# Nanobody mutations against UPF0303 protein EAO77_03395

The site on UPF0303 protein EAO77_03395 is a largely helical surface where greasy side chains lie among charges of both signs. The chemical problem for a binder is to cover the nonpolar patches without stripping water from a charge and leaving it unpaired.

Target sequence: MSDSTTGPGTTAGPDSTSGAHLSVAEIEDQERRLTLSRFSNGDAWKLGSLLVEMGHLREAPVAIDIRRGPQQLFHCALPGSSADNDAWIDRKRRVVERYGVSSYLVGARHRAKGTTFEESSRLDPDVYAAHGGSFPLAVEGVGVIGSVTVSGLPQAEDHAMVVEALERFAAHQDGGSGVAGPPS

Starting nanobody sequence: QLQLVESGGGLVQAGGSMRLSCAASGTSSIYIMGWHRQAPGKQRELVAKILLDLTYYDDSVKGRFTISRDNTKNTVYLQMNSLKVEDTAVYYCAAVDVDGYRGGGPAPTYWGQGTQVTVSS

Backbone model:
């Protein structure tokens, strides 16, 4: 009987990523820098709306999810996404909930050791995915309170999109100058 | 209530430049601002919008028009260069205020009164 599925034999996380992946230290720096001063329901709408607009501009086939504890504060599925992306969101989000760091950082730490998350953690891969795209929502003085997750691009791009949105959001949450726009 | 006041419209020769301004009052939490236009006999169309530092332009104006925003004045600008006769339209400022919005559908769009831009050949 021929088995066309890649069963347990996909043991050697085949990703030999060239210098395109961020290092563990770089991702740790992102997570330290992107601690927010607050995160209200209104902030979730603002961050979610920013991600939606970024996705539209890029024609990215992504789904977007923002959670604070057990509460879904925002969810949007852009054209080209599917229910499979929602399942990926849940699996990536659960890594953030369990480890308190981004799903990309957990994956990066295993790659740096030459291991895979699936083998080392012994967690069910149908439930957890140490794959880029889920990022902790951390509030200064409080800690991690939730997650923001994107699913639908290659994992490094899912992660980068979330980080880019958080960088923009954080810069304007604290009263940015508001002088924006290309030169004439 | 949110109010939008446009200024800067008028008559200009083709190839010329013009800058539109739109000041928003009544709230400090406007998140998305933009410009639409409506030429005689045509539907209103999106020209440009800005959310934080992200900008969108309709293909017909890319490279000629620039949207910018001064958050300290809650004001959006449209710099229009290399104007063409087909840019003739009433230009409307639009704003979406998502802060505090709790409806199940799209947040409402607020509109200015419009300012006429006429490009003569």
């Amino acid at each position: 009987m021929s088995d066309s599925t890649t069963g347990p034999g996909t043991t050697a996380g085949p990703d030999s990523t060239s210098g395109a992946h961020l290092s563990v230290a770089e991702i740790e720096d992102q997570e330290r820098r992107l601690t927010l001063s607050r995160f209200s329901n209104g902030d979730a709408w603002k961050l979610g709306s920013l991600l939606v607009e970024m996705g539209h501009l890029r024609e990215a086939p992504v789904a977007i999810d923002i959670r604070r504890g057990p509460q879904q504060l925002f969810h949007c599925a852009l054209p080209g996404s599917s229910a499979d992306n929602d399942a990926w969101i849940d699996r990536k989000r659960r890594v953030v909930e369990r480890y308190g760091v981004s799903s990309y950082l957990v994956g990066a730490r295993h790659r740096a050791k030459g291991t895979t998350f699936e083998e080392s953690s012994r967690l069910d891969p149908d439930v957890y995915a140490a794959h880029g795209g889920s990022f902790p929502l951390a509030v200064e003085g409080v800690g991690v309170i939730g997650s923001v997750t994107v699913s639908g691009l290659p994992q490094a791009e899912d992660h980068a999109m979330v980080v880019e949105a958080l960088e923009r959001f954080a810069a304007h949450q604290d009263g940015g100058s508001g002088v924006a726009g290309p030169p004439s | 209530q949110l109010q939008l006041v446009e200024s800067g419209g008028g008559l200009v020769q083709a190839g010329g430049s013009m800058r539109l301004s739109c000041a928003a009052s009544g709230t400090s939490s406007i998140y998305i601002m933009g410009w639409h236009r409506q030429a005689p006999g045509k539907q209103r169309e999106l020209v440009a919008k800005i959310l934080l530092d992200l900008t969108y332009y309709d293909d017909s104006v890319k490279g000629r028009f620039t949207i910018s925003r001064d958050n300290t004045k809650n004001t959006v600008y449209l710099q229009m260069n290399s104007l063409k006769v087909e840019d003739t339209a009433v230009y409307y400022c639009a704003a979406v205020d998502v802060d505090g919005y709790r409806g199940g559908g799209p947040a409402p769009t607020y509109w200015g009164q419009g300012t006429q831009v006429t490009v003569s050949s």

Nothing here is measured in a lab: both structures and outcomes are computed predictions. Each variant is compared with the baseline, the best design so far. Numbering runs sequentially along each chain and follows no antibody scheme.

## D99N

The binder's D99, in CDR3, has no steady contact with the target. Asparagine keeps its shape but removes its charge. What verdict would you give D99N?

Result: Neutral; predicted binding is flat, and the baseline stays. N99 also finds no steady partner, which may explain the indifference. The pose shifts, and the binder's D53 stops packing against target R168.

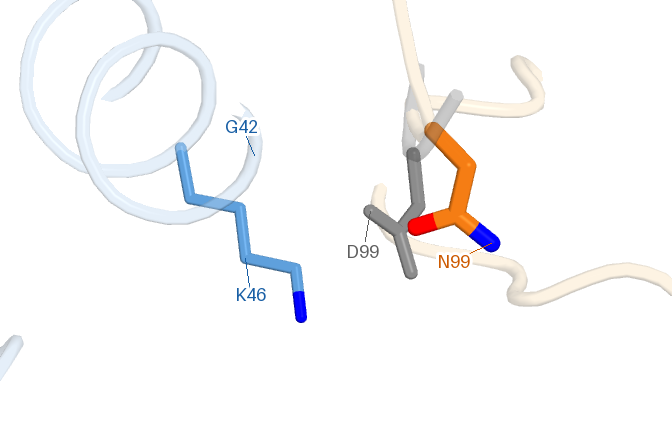
D99N near target G42 and K46, with the old side chain gray, the new one orange and target residues blue. These views use one predicted model apiece and draw its polar contacts as dashes; the discussion ignores those that don't recur across predictions.

## D53G

In CDR2, D53 rests against target R168 and forms a salt bridge with it. Glycine removes the side chain entirely. Would D53G hurt the binder's grip?

Result: Yes, it is predicted to weaken binding. The variant cannot be placed reliably on the target. Losing the charge pair is a likely cause, and glycine may also loosen the loop.

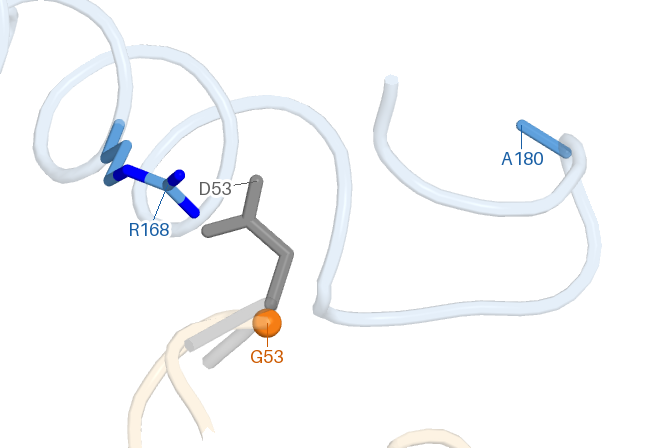
D53G with target R168 and A180.

## V98I

V98, in CDR3, lies against target W45 and K46. Isoleucine adds one carbon. In which direction does V98I shift affinity?

Result: Neither; predicted affinity is about the same, so valine stays. I98 keeps both contacts and reaches target G42. However, the pose shifts, and the binder loses packing from D53 to target R168 and from L54 to target M54. The gain and losses may cancel.

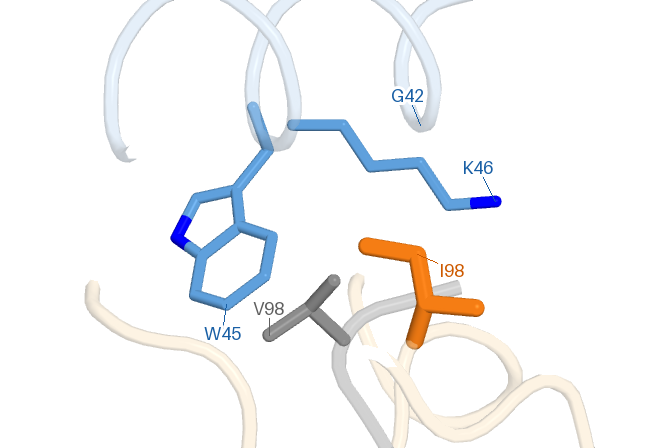
V98I with target G42, W45 and K46.

## L52W

L52, in CDR2, touches target L50, R168 and H172. Tryptophan puts a much larger, aromatic group there. How would you judge L52W?

Result: Neutral; computed binding holds level, and leucine stays. W52 keeps those neighbours and adds target F169. In the shifted pose, binder K49 gains packing against target E53, while binder D53 and L54 lose theirs against R168 and M54, respectively. There seems to be room for bulk, but no net reward.

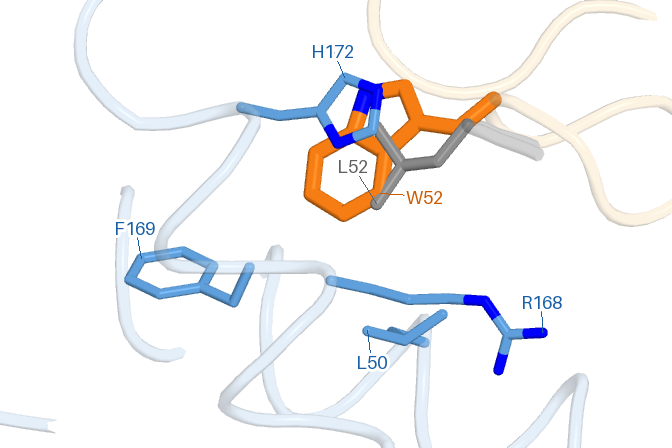
L52W with target L50, R168, F169 and H172.

## L54V

The binder's L54, in CDR2, nestles among target L50, M54 and L57. Valine is also nonpolar, but shorter and branched closer to the backbone. Would L54V loosen the grip?

Result: Yes, predicted binding is far weaker, and no dependable pose emerges. Valine probably cannot reach far enough to fill this hydrophobic patch.

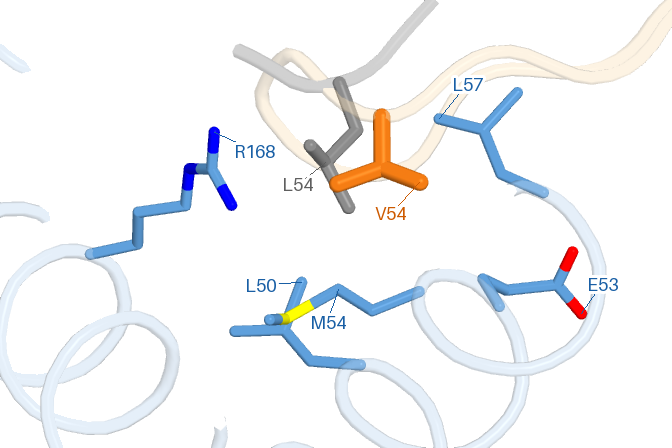
L54V with target L50, E53, M54, L57 and R168.

## L54F

Phenylalanine replaces the same leucine, offering target L50, M54 and L57 a larger, flat ring. Which way does L54F move affinity?

Result: Downward; predicted affinity drops steeply. The binding arrangement is uncertain, so new contacts cannot be read. A rigid ring may fit poorly where leucine sits, suggesting that greasiness alone is not enough.

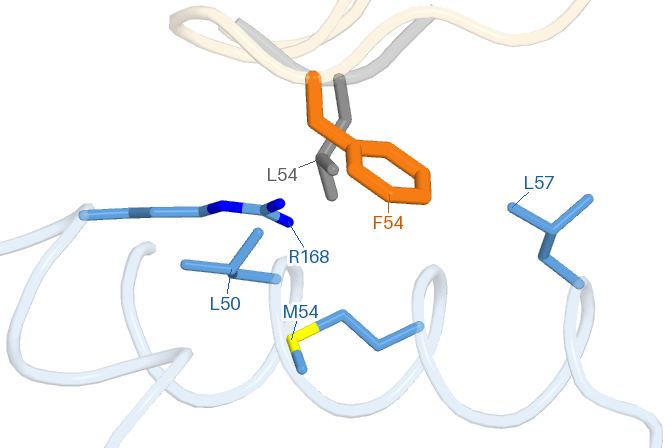
L54F with target L50, M54, L57 and R168.

## Y31R

Y31, in CDR1, leans on target K46 and hydrogen-bonds to its backbone. Arginine trades the ring for a flexible, positive side chain. What is your verdict on Y31R?

Result: Unfavourable; predicted binding goes down, with no trustworthy pose. The mutation plausibly gives up tyrosine's contacts while placing a positive charge beside the target's lysine.

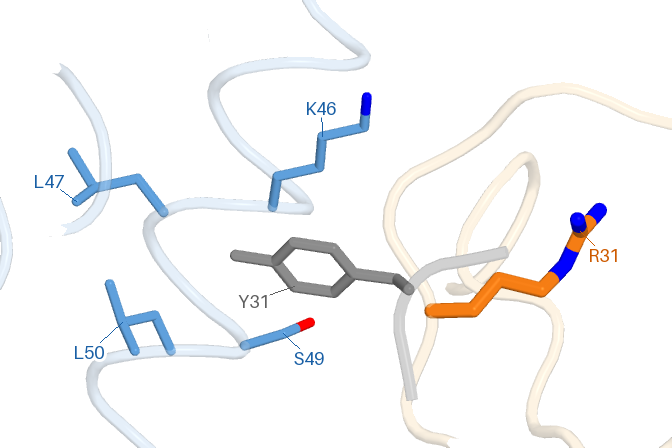
Y31R laid onto the baseline's pose, with target K46, L47, S49 and L50.

## L54T

Threonine puts a short side chain bearing a hydroxyl where binder L54 meets target L50, M54 and L57. Would L54T hurt binding?

Result: Yes, it is expected to weaken binding greatly. The variant has no convincing placement. Threonine shares valine's short reach and adds polarity, and all three replacements point to a patch that suits leucine's particular shape.

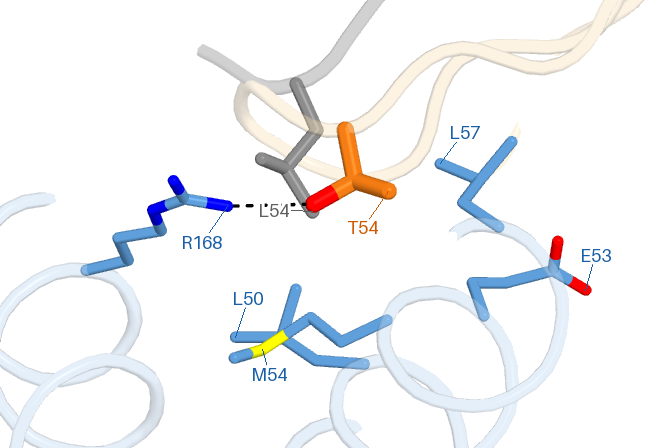
L54T with target L50, E53, M54, L57 and R168.

## D53N

Binder D53 packs and pairs charges with target R168. Asparagine is about the same size and can hydrogen-bond, but is neutral. In which direction does D53N shift affinity?

Result: Downward; computed affinity falls sharply, and the pose is unresolved. Together with D53G, this suggests that the negative charge matters. The contacts do not explain why asparagine fares worse than glycine.

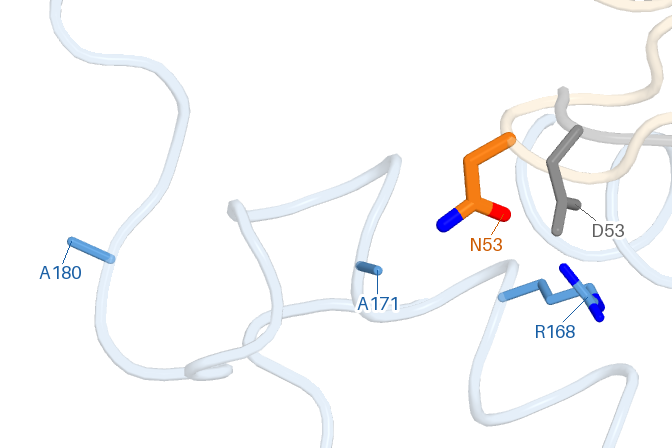
D53N with target R168, A171 and A180.

## A107P

A107, in CDR3, makes no consistent contact with the target. Proline adds a ring that restricts the backbone. What verdict does A107P earn?

Result: Favourable; predicted binding goes up, and A107P joins the baseline. P107 sits against target W45. The pose shifts, bringing binder V98 onto target G42 while binder L54 loses touch with target M54. Proline rings often pack well against aromatic ones, and a stiffer loop may also help.

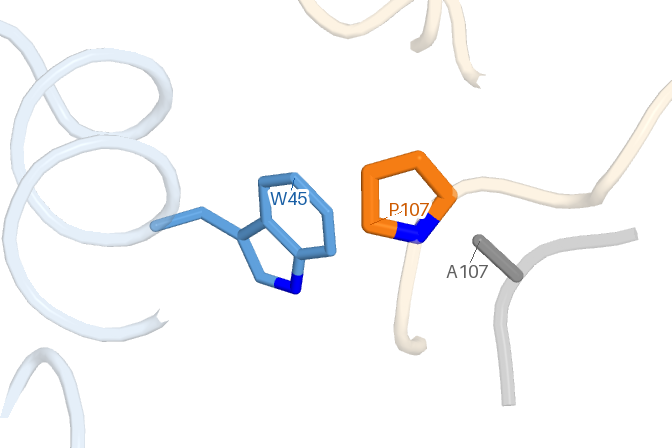
A107P with target W45.

## L51I

L51, in CDR2, contacts target L50 and E53. Isoleucine has the same atoms with the branch moved. Would L51I weaken the binder's hold?

Result: Yes, modelled binding weakens, so leucine stays. I51 keeps both contacts and adds target S49 in a shifted pose. The contacts alone do not explain the decline, though a branch nearer the backbone may fit less comfortably.

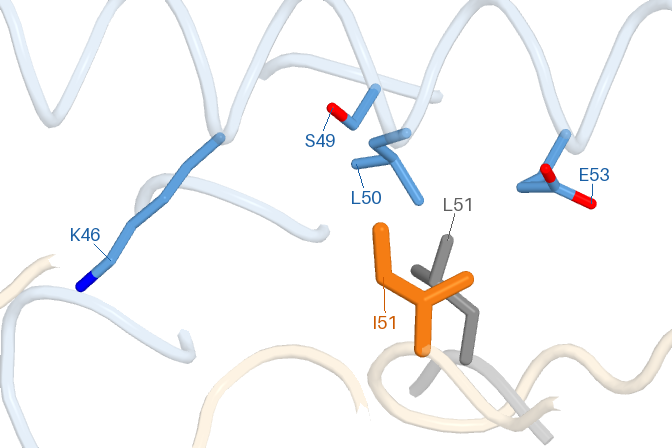
L51I with target K46, S49, L50 and E53.

## D99R

In the baseline carrying A107P, binder D99 forms a salt bridge with target K46. Arginine reverses the charge and adds length. Which way does D99R send affinity?

Result: Downward; predicted affinity is much lower, with no reliable pose. Repulsion from K46 is a likely reason. Neutral asparagine is tolerated in the starting design, so adding a bulky positive group may cost more than removing the acid.

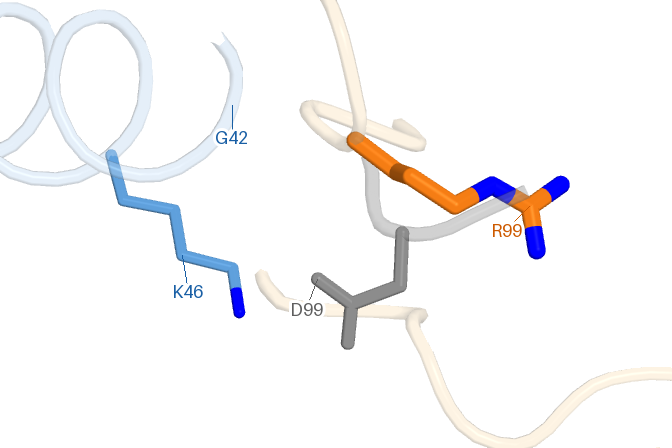
D99R laid onto the baseline's pose, with target G42 and K46.

## S29D

S29, in CDR1, has no steady partner on the target. Aspartate replaces its hydroxyl with a negatively charged group. How would you call S29D?

Result: Favourable; computed binding rises, and S29D is carried forward with A107P. D29 forms a salt bridge with target K46, while binder D99 loses its own. Binder L54 regains target M54, and binder Y101 settles against target N41 and G42. Since one bridge replaces another, the benefit may come from better charge placement and the accompanying packing.

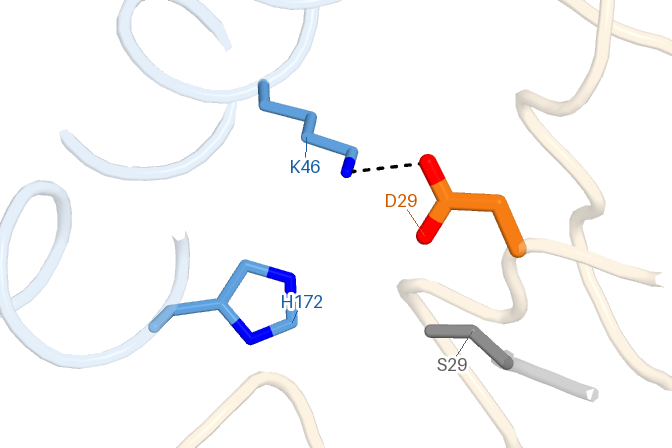
S29D with target K46 and H172.

## Y56R

Y56, in CDR2, touches target L57 in the starting design but has no lasting contact in the current baseline. Arginine offers a long chain with a positive tip. Would Y56R hurt the grip?

Result: No, it is predicted to improve it, and Y56R enters the baseline. R56 lies along target E53, H56 and L57 and forms a salt bridge with E53. Binder K49 and L51 gain packing against target E53 and S49, respectively. Arginine probably suits this position because it meets an acid, whereas at binder positions 31 and 99 it would face a lysine.

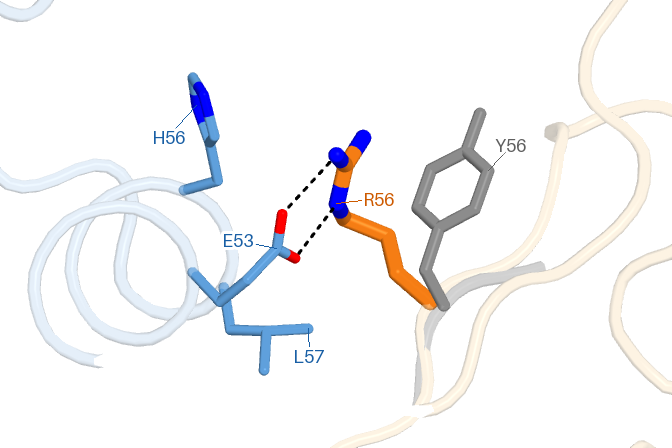
Y56R with target E53, H56 and L57.

## D53N alongside S29D, Y56R and A107P

In this baseline, binder D53 still rests on target R168 and forms a salt bridge with it. In which direction does the neutral asparagine shift affinity here?

Result: Downward; predicted affinity drops, and aspartate stays. N53 hydrogen-bonds to R168, probably a poor substitute for the charge pair. Binder L54 picks up target R168 and loses target M54. The penalty is smaller than in the starting design, perhaps because the added contacts elsewhere hold the complex in place.

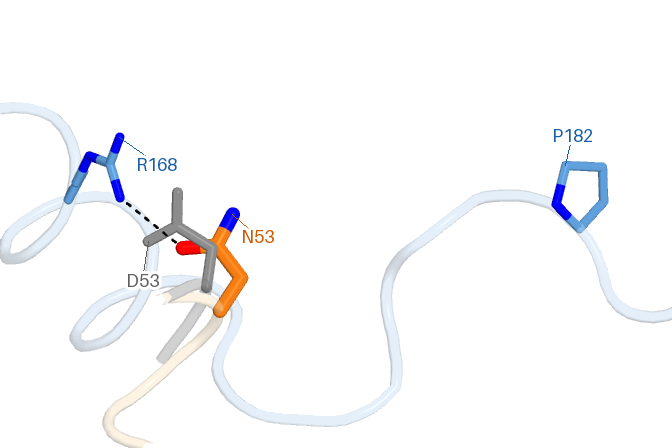
D53N with target R168 and P182.

## The design with S29D, Y56R and A107P

The best design of the series carries these three mutations. Its interface is modelled with confidence, and it is predicted to bind far better than the start.

Final sequence: QLQLVESGGGLVQAGGSMRLSCAASGTSDIYIMGWHRQAPGKQRELVAKILLDLTRYDDSVKGRFTISRDNTKNTVYLQMNSLKVEDTAVYYCAAVDVDGYRGGGPPPTYWGQGTQVTVSS

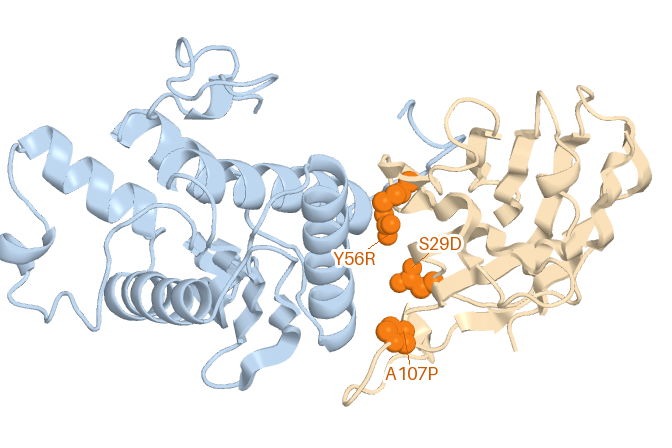
The whole final complex, with the target pale blue, the binder pale orange and the side chains from S29D, Y56R and A107P as orange spheres.

## What this target wants from a binder

The predictions favour closely fitted nonpolar side chains in CDR2. Binder position 54 prefers leucine against target L50, M54 and L57, and position 51 prefers leucine to isoleucine. Position 52 is more forgiving and accepts tryptophan.

They also favour covering target W45. In the final model, binder Y31, I32, V96, V98, Y101 and P107 all touch it. Proline is preferred to alanine at 107, while valine and isoleucine do about equally well at 98.

Around these patches, the favoured charges complement the target's: binder D29 meets K46, D53 meets R168, and K49 and R56 meet E53.

The mutations to avoid, by these predictions, are those that shorten or enlarge binder L54, neutralise D53, or put arginine at 31 or 99, near the target's K46.